The target is a Bacillota protein containing a KANL3/Tex30 alpha/beta hydrolase-like domain; the sequence used may be just one domain of it. The site is mostly helical and mixes charged with nonpolar side chains. The binder is a nanobody, numbered sequentially along its chain. All structures are computed, and every effect reflects a model's assessment of the interface, not a measurement.

Target sequence: MKLAVFFPGIGYHCDKPLLYYSRKLVQEYGYEKIVTLNYTYDGKNLRGNEEKMRQAFDSLYIQAENSLKEIAFDQYEQILFISKSIGTIIASAYAKAQRIPCRHILYTPLKETYAFGHEAAVAFIGNSDPWSDVKKVADLSEKQNVKIHIYEGANHSLETKSVRDNLDILKDVMEKTSRYMEESKYERY

Starting nanobody: QVQLQESGGGLVQAGDSLRLSCAASGRTESIHAMGWFRQAPGKEREFVAGIEYIDDSTHYADFVKGRFTISRDNVKNTVYLQMNSLKPEDTAVYYCAAFGIPIFSIRAEDYDYWGQGTQVTVSS

In silico complex, binder last:
Amino acid sequence: MKLAVFFPGIGYHCDKPLLYYSRKLVQEYGYEKIVTLNYTYDGKNLRGNEEKMRQAFDSLYIQAENSLKEIAFDQYEQILFISKSIGTIIASAYAKAQRIPCRHILYTPLKETYAFGHEAAVAFIGNSDPWSDVKKVADLSEKQNVKIHIYEGANHSLETKSVRDNLDILKDVMEKTSRYMEESKYERY
Amino acid sequence: QVQLQESGGGLVQAGDSLRLSCAASGRTESIHAMGWFRQAPGKEREFVAGIEYIDDSTHYADFVKGRFTISRDNVKNTVYLQMNSLKPEDTAVYYCAAFGIPIFSIRAEDYDYWGQGTQVTVSS
Repeated sequence: MKLAVFFPGIGYHCDKPLLYYSRKLVQEYGYEKIVTLNYTYDGKNLRGNEEKMRQAFDSLYIQAENSLKEIAFDQYEQILFISKSIGTIIASAYAKAQRIPCRHILYTPLKETYAFGHEAAVAFIGNSDPWSDVKKVADLSEKQNVKIHIYEGANHSLETKSVRDNLDILKDVMEKTSRYMEESKYERY
Repeated sequence: QVQLQESGGGLVQAGDSLRLSCAASGRTESIHAMGWFRQAPGKEREFVAGIEYIDDSTHYADFVKGRFTISRDNVKNTVYLQMNSLKPEDTAVYYCAAFGIPIFSIRAEDYDYWGQGTQVTVSS
């Protein structure tokens, strides 16, 4: 009935805090099918290197296609893609290419994520994230009517140097994520 | 199905300028970047300049050295290459190309759509 698919980042796998707790939340909201992608990729130093980012994207996209090719998406009433970093580009590209009507939860999206339209999404980013020009990402998000929550001092993991701040940020992110999972987008389904 | 059509090539003298145009038609909403490549006789096709549609970020090959400028008009679905201070070494067939993946690339094999090319000849 309800499907959730997790598109992690490179090095930010599905057992990292944002994705781990999101996985628990979709279980609480009765998602009967939960798919977590797991990449094999050994490239390093991708930030700021478009060639390495393209190579990573190409590799990870093929791996996502192979992992998801047997899913009959049209048999699910609600589809939720939850993604992180480069995974936000992969999830958005895959949903567009396969014409999958789904909602997106976008953790630390990149500018390239917004090359694809999002009919229903929510995004979360830190304003100290070295992977993004946060103003540009926020502007792109707003042009698509995608609510984006910005966390002061947070990096590409939505973390600061303060453990107490990190727990507060994580709690706020999960509360907003939970609220989004509760919402209904009837005009799209 | 994206079709690309170049124009603006020709014969000029060293030091002259030319402006190349590349008009895109068909399913242009699938284009996320456009670029210019060139190929001289007996040489491999090489990247010249590119532009990303998401934020108009521009990319240039090192040999350009500020002589060429890429720009676009998104209303007309047209990309331009302004070529100034042309040298005999710039003599080549210039191709516009496009691809649909939003991560920029300078590798010709990553481009999905190609124009037929336009000849630029720079006499000494």

Initially, the binder's CDR3 lies against target Glu50, Met53, Arg54, Phe57, Glu112 and Phe116, while CDR2 meets target Lys111, Tyr114, Ala115, Lys136 and Leu140. Each round alters the baseline, the best design so far. All swaps are in the binder.

In round 1, Glu52→Asp and Ile54→Leu, both in CDR2, are predicted to make the nanobody bind far more loosely. Glu52 forms a salt bridge with target Lys111, and Ile54 rests against target Tyr114, Ala115 and Leu140. The variant cannot be placed reliably. A shorter acid or a differently branched side chain could spoil the fit, but the two effects are inseparable. Neither swap is kept.

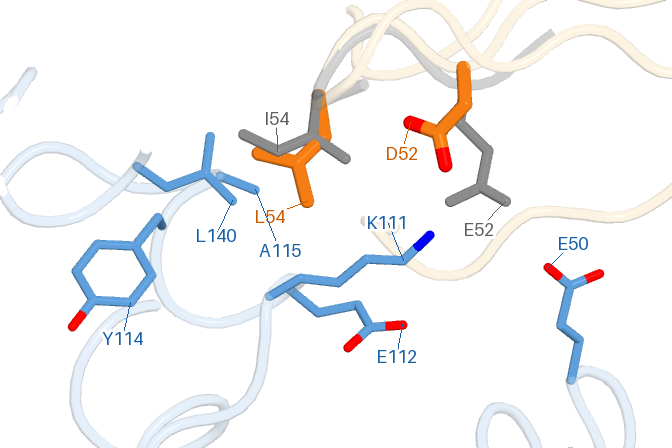
Glu52→Asp and Ile54→Leu near target Glu50, Lys111, Tyr114, Ala115 and Leu140, with old side chains gray, new ones orange and target residues blue. These views use one predicted model apiece and draw its polar contacts as dashes; the text goes by what most predictions agree on, which may be fewer bonds.

Round 2 pairs Tyr53→Phe in CDR2 with Asp110→Arg in CDR3, and predicted affinity is higher than the baseline's. Position 53 has no consistent target contact either way. Asp110 lies against target Arg54; Arg110 keeps that contact, despite the like charge, and adds salt bridges to target Glu51 and Asp58. These plausibly help, though this round cannot divide the credit. Both swaps enter the baseline.

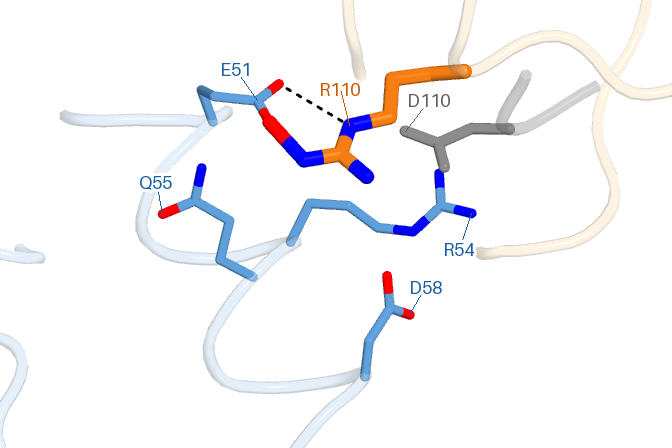
Asp110→Arg with target Glu51, Arg54, Gln55 and Asp58.

Given Pro102→Ser and Arg107→Leu in CDR3, the round 3 variant is expected to fall far short of the baseline. Pro102 nestles against target Glu112, Ala115 and Phe116, and Arg107 forms a salt bridge with target Glu51. No dependable binding mode emerges. Losing either the rigid ring or the charge pair could be responsible, and both swaps are dropped.

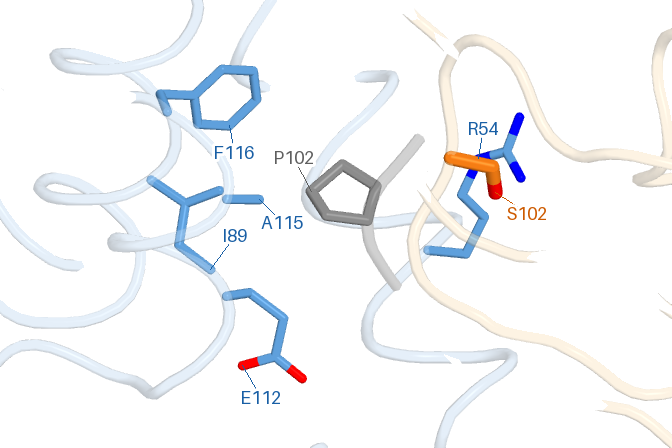
Pro102→Ser, overlaid on the earlier design's pose, with target Ile89, Glu112, Ala115 and Phe116.

When Phe104→Asn is applied to CDR3 in round 4, predicted binding weakens sharply. Phe104 leans on target Glu50, whereas the variant has no well-defined placement. That modest contact hardly explains so large a loss; the aromatic ring may also support the loop's shape. Phe104 stays.

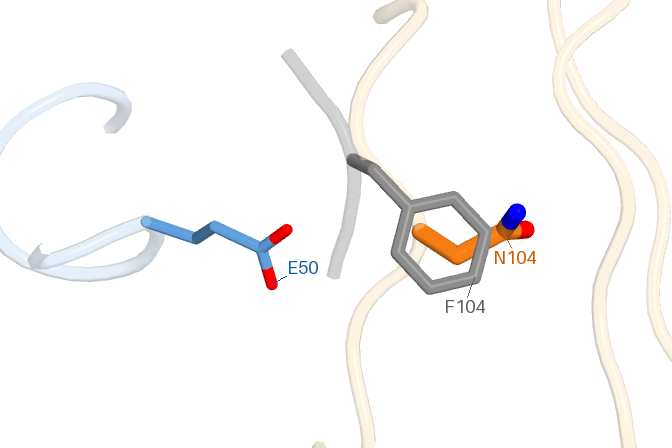
Phe104→Asn, overlaid on the earlier design's pose, with target Glu50.

With Glu52→Ser and Arg107→Asn in round 5, modelled affinity decreases. Ser52 makes no lasting target contact and Asn107 only grazes target Glu51, so the salt bridges at both positions disappear. Binder Ile54 also loses target Tyr114, and binder Phe104 loses target Glu50. The shorter, neutral side chains probably anchor the loops less well, though their separate costs are unknown. The baseline stands.

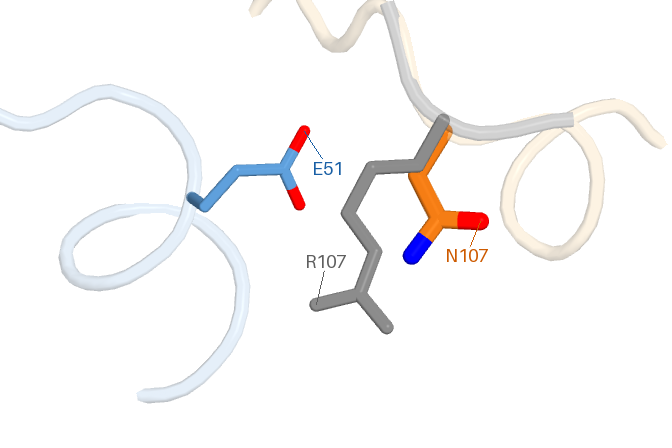
Arg107→Asn with target Glu51.

In round 6, Asp55→Tyr in CDR2 is predicted to loosen binding greatly. Asp55 forms salt bridges with target Lys111 and Lys136, and the tyrosine variant finds no convincing position on the target. A bulky neutral ring presumably cannot replace a compact carboxylate between these lysines. Asp55 is retained.

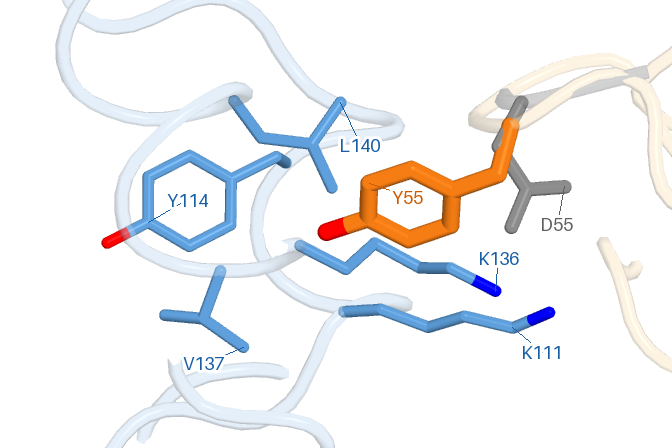
Asp55→Tyr, overlaid on the earlier design's pose, with target Lys111, Tyr114, Lys136 and Leu140.

Round 7 tests Glu52→Arg, and computed affinity is far lower than the baseline's. Glu52 pairs with target Lys111 while sitting near the like-charged target Glu50. Arg52 inverts this, bridging to target Glu50 and Glu112 but bringing positive charge close to Lys111. The new salt bridges apparently fail to offset that repulsion or the extra bulk. The swap is discarded.

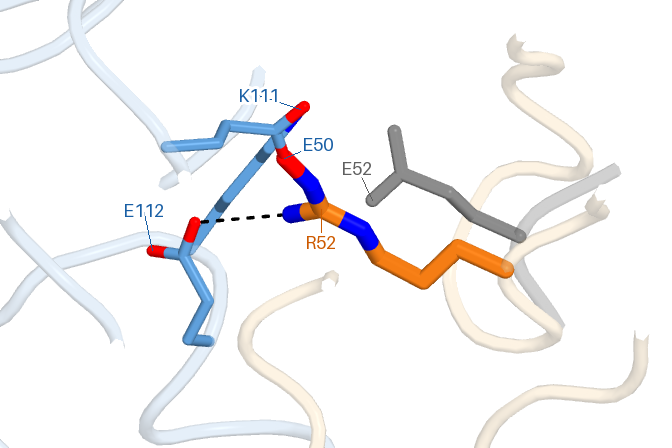
Glu52→Arg with target Glu50, Lys111 and Glu112.

Given the reversion Arg110→Asp, the round 8 variant is expected to fall short of the baseline. Asp110 touches target Arg54 and makes a backbone hydrogen bond with it, but the salt bridges to target Glu51 and Asp58 are gone. Because Phe53 remains, this isolates a benefit of Arg110, probably from complementing those acids. Arg110 stays.

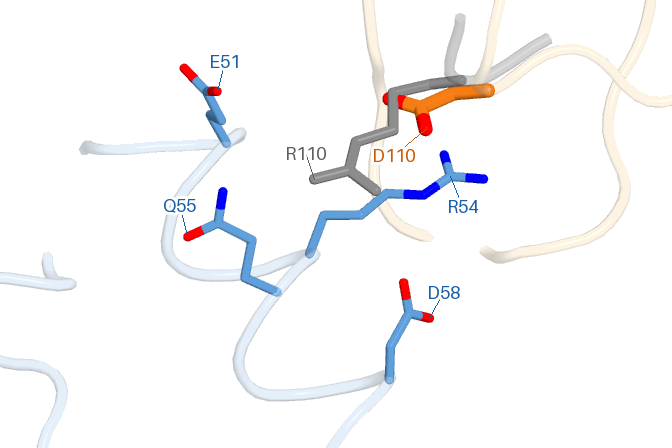
Arg110→Asp with target Glu51, Arg54, Gln55 and Asp58.

When Ile54→Thr and Phe104→Thr are applied in round 9, the modelled interaction weakens severely. Smaller, polar residues replace the nonpolar side chains facing target Tyr114, Ala115 and Leu140 and target Glu50, respectively, and the complex becomes uncertain. Since replacing Phe104 alone is already costly in round 4, little can be concluded about Thr54. Both swaps are set aside.

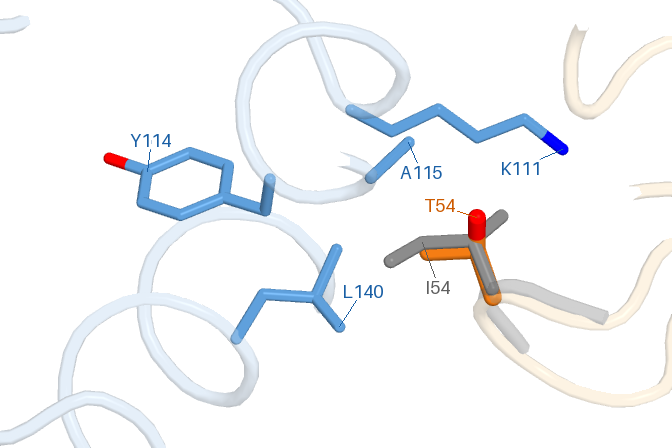
Ile54→Thr, overlaid on the earlier design's pose, with target Lys111, Tyr114, Ala115 and Leu140.

With Ile54→Val in round 10, predicted affinity increases. Like isoleucine, valine fits against target Tyr114, Ala115 and Leu140, so the contacts do not explain the gain. A side chain one carbon smaller, still nonpolar and beta-branched, may settle more easily into this patch. Val54 joins the baseline.

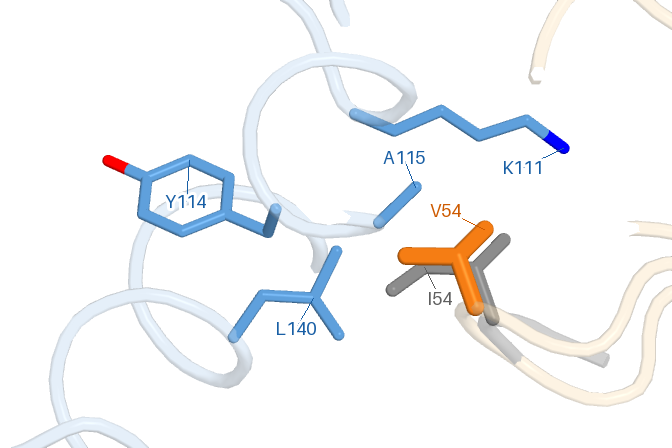
Ile54→Val with target Lys111, Tyr114, Ala115 and Leu140.

In round 11, Pro102→Val and Ser105→Asp in CDR3 are predicted to make binding much looser. Pro102 sits against target Glu112, Ala115 and Phe116, while Ser105 just brushes target Glu50 and Glu51. No trustworthy arrangement is found for the variant. Valine may lack proline's backbone restraint, or aspartate may be repelled by the glutamates. Neither swap is adopted.

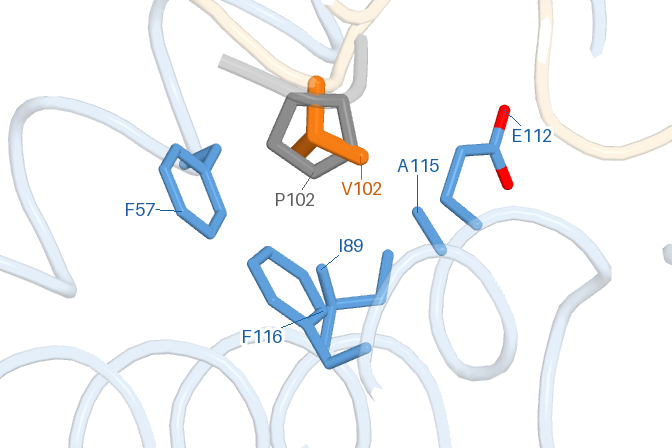
Pro102→Val with target Phe57, Ile89, Glu112, Ala115 and Phe116.

Round 12 introduces Ile101→Ser in CDR3, and computed affinity is higher than the baseline's. Ile101 touches target Arg54 and Phe57. Ser101 gives up Phe57 but stays against Arg54 and hydrogen-bonds to it, while binder Pro102 now reaches target Phe57 and Ile89. The small polar residue seems both to suit the arginine and to make room for the proline. Ser101 is carried forward.

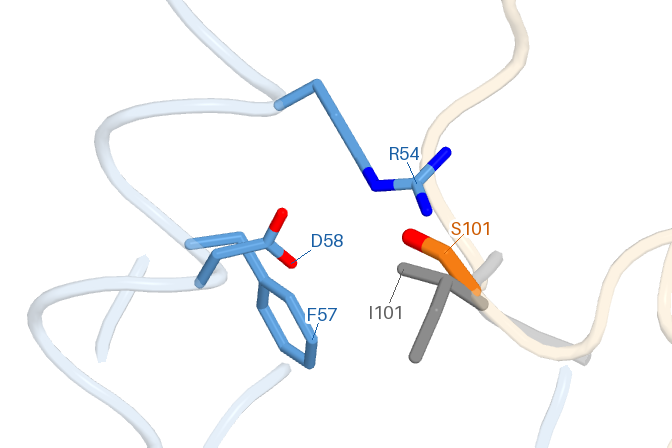
Ile101→Ser with target Arg54, Phe57 and Asp58.

Given Phe99→Gln and Ile106→His in CDR3, the round 13 variant is expected to surpass the baseline. Position 99 only skims target Arg54, before and after. Ile106 has no regular target partner, whereas His106 hydrogen-bonds to target Glu50. That bond is a plausible source of the gain, although neither swap is tested alone. Both enter the baseline.

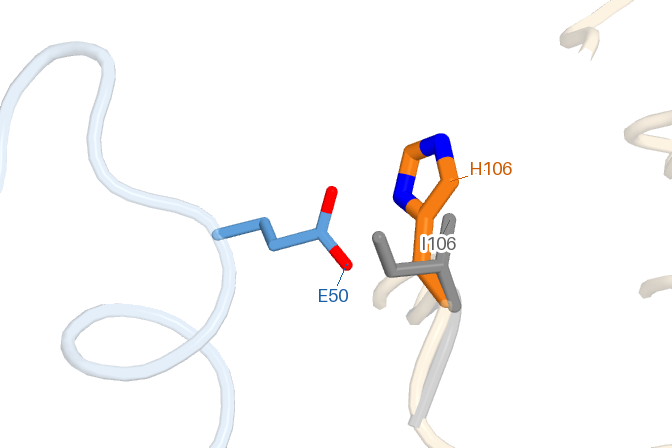
Ile106→His with target Glu50.

When Glu52→Gln is applied in round 14, predicted binding is essentially unchanged. The salt bridge to target Lys111 becomes a hydrogen bond, and acidic charge no longer sits near target Glu112. These effects may cancel. Alongside the Asp, Ser and Arg variants, this suggests that suitable reach and compatibility with Lys111 matter more than negative charge itself. Glu52 remains.

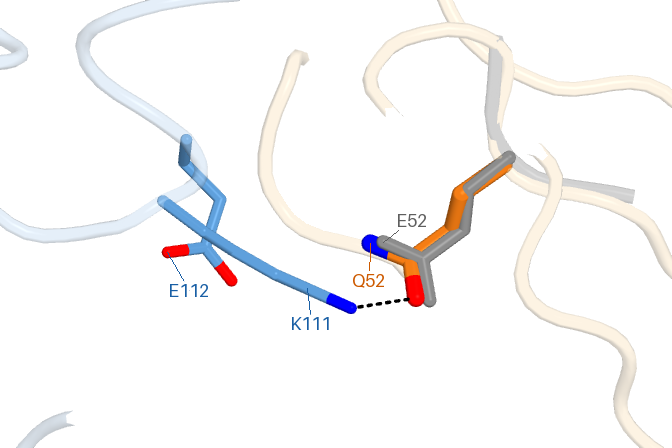
Glu52→Gln with target Lys111 and Glu112.

With Phe104→Ile in round 15, modelled affinity decreases. Both residues make only marginal contact with target Glu50, but neighboring contacts shift. Binder His106 loses its hydrogen bond to Glu50, His32 leaves target Ala115, and Val54 trades target Leu140 for Lys111; new hydrogen bonds to target Arg54 do not appear to compensate. As with Asn and Thr, the result fits a structural role for the ring. Phe104 is kept.

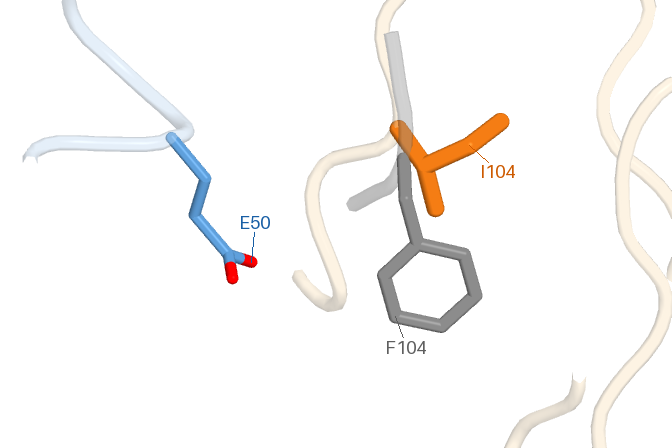
Phe104→Ile with target Glu50.

In round 16, Ile103→Met in CDR3 is predicted to bind about as tightly as the baseline. Both side chains lie against target Met53, Arg54, Phe57 and Glu112. Methionine also reaches target Ile89, but binder Pro102 loses that contact and Ser101 loses its hydrogen bond to Arg54, perhaps an even exchange. Ile103 stays.

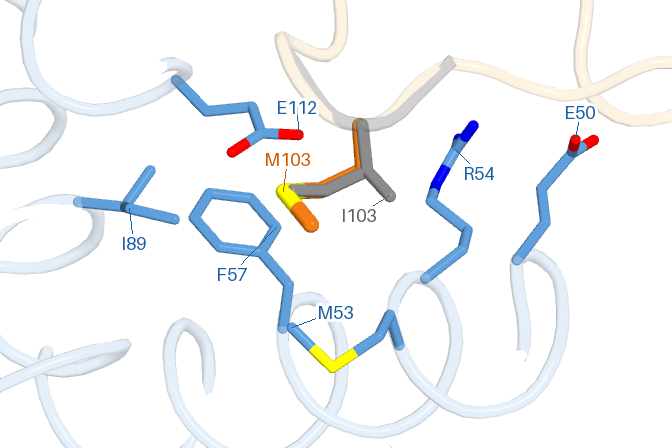
Ile103→Met with target Met53, Arg54, Phe57, Ile89 and Glu112.

Round 17 tests Glu29→Gln in CDR1, and predicted affinity is similar to the baseline's. Neither residue engages the target consistently, which probably explains why removing the charge matters little. The baseline is unchanged.

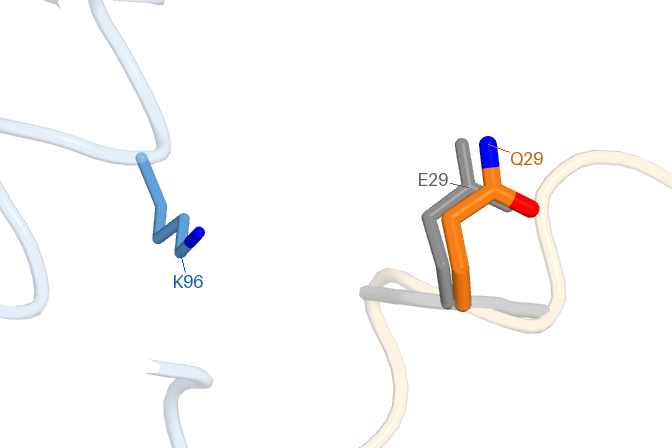
Glu29→Gln with target Lys96.

The best design is that of round 13, carrying Tyr53→Phe, Ile54→Val, Phe99→Gln, Ile101→Ser, Ile106→His and Asp110→Arg. Its interface is modelled with confidence, and it is predicted to bind far better than the starting nanobody.

Final nanobody: QVQLQESGGGLVQAGDSLRLSCAASGRTESIHAMGWFRQAPGKEREFVAGIEFVDDSTHYADFVKGRFTISRDNVKNTVYLQMNSLKPEDTAVYYCAAQGSPIFSHRAERYDYWGQGTQVTVSS

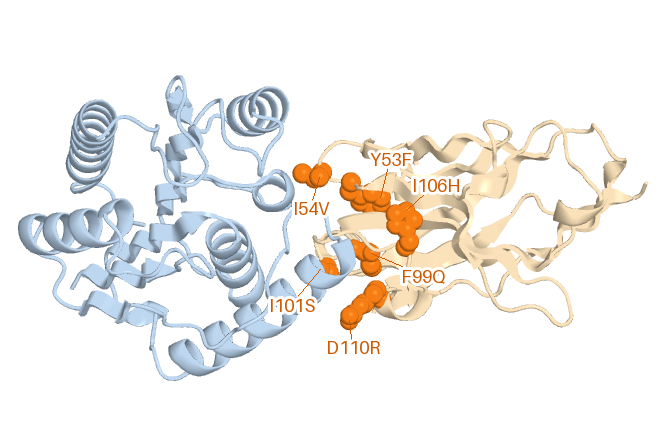
The final complex, with the target pale blue, the binder pale orange and side chains that differ from the start as orange spheres.

For this target, the predictions favor nonpolar contacts flanked by matched polar ones. In CDR2, they favor a compact valine at 54 against target Tyr114, Ala115 and Leu140, aspartate at 55 for target Lys111 and Lys136, and glutamate or glutamine at 52 for Lys111. In CDR3, Pro102 and either isoleucine or methionine at 103 cover the surface around target Phe57, with a small polar serine at 101 for target Arg54 and phenylalanine preserved at 104. The target's acids are met by Arg110 at Glu51 and Asp58, Arg107 at Glu51 and His106 at Glu50, although the evidence for positions 102, 106 and 107 comes only from paired swaps. The predictions disfavor arginine at 52, tyrosine at 55, aspartate at 110 and smaller replacements for Phe104. Paired swaps also counsel caution about shortening residue 52, replacing Pro102 or Arg107, or placing an acid at 105.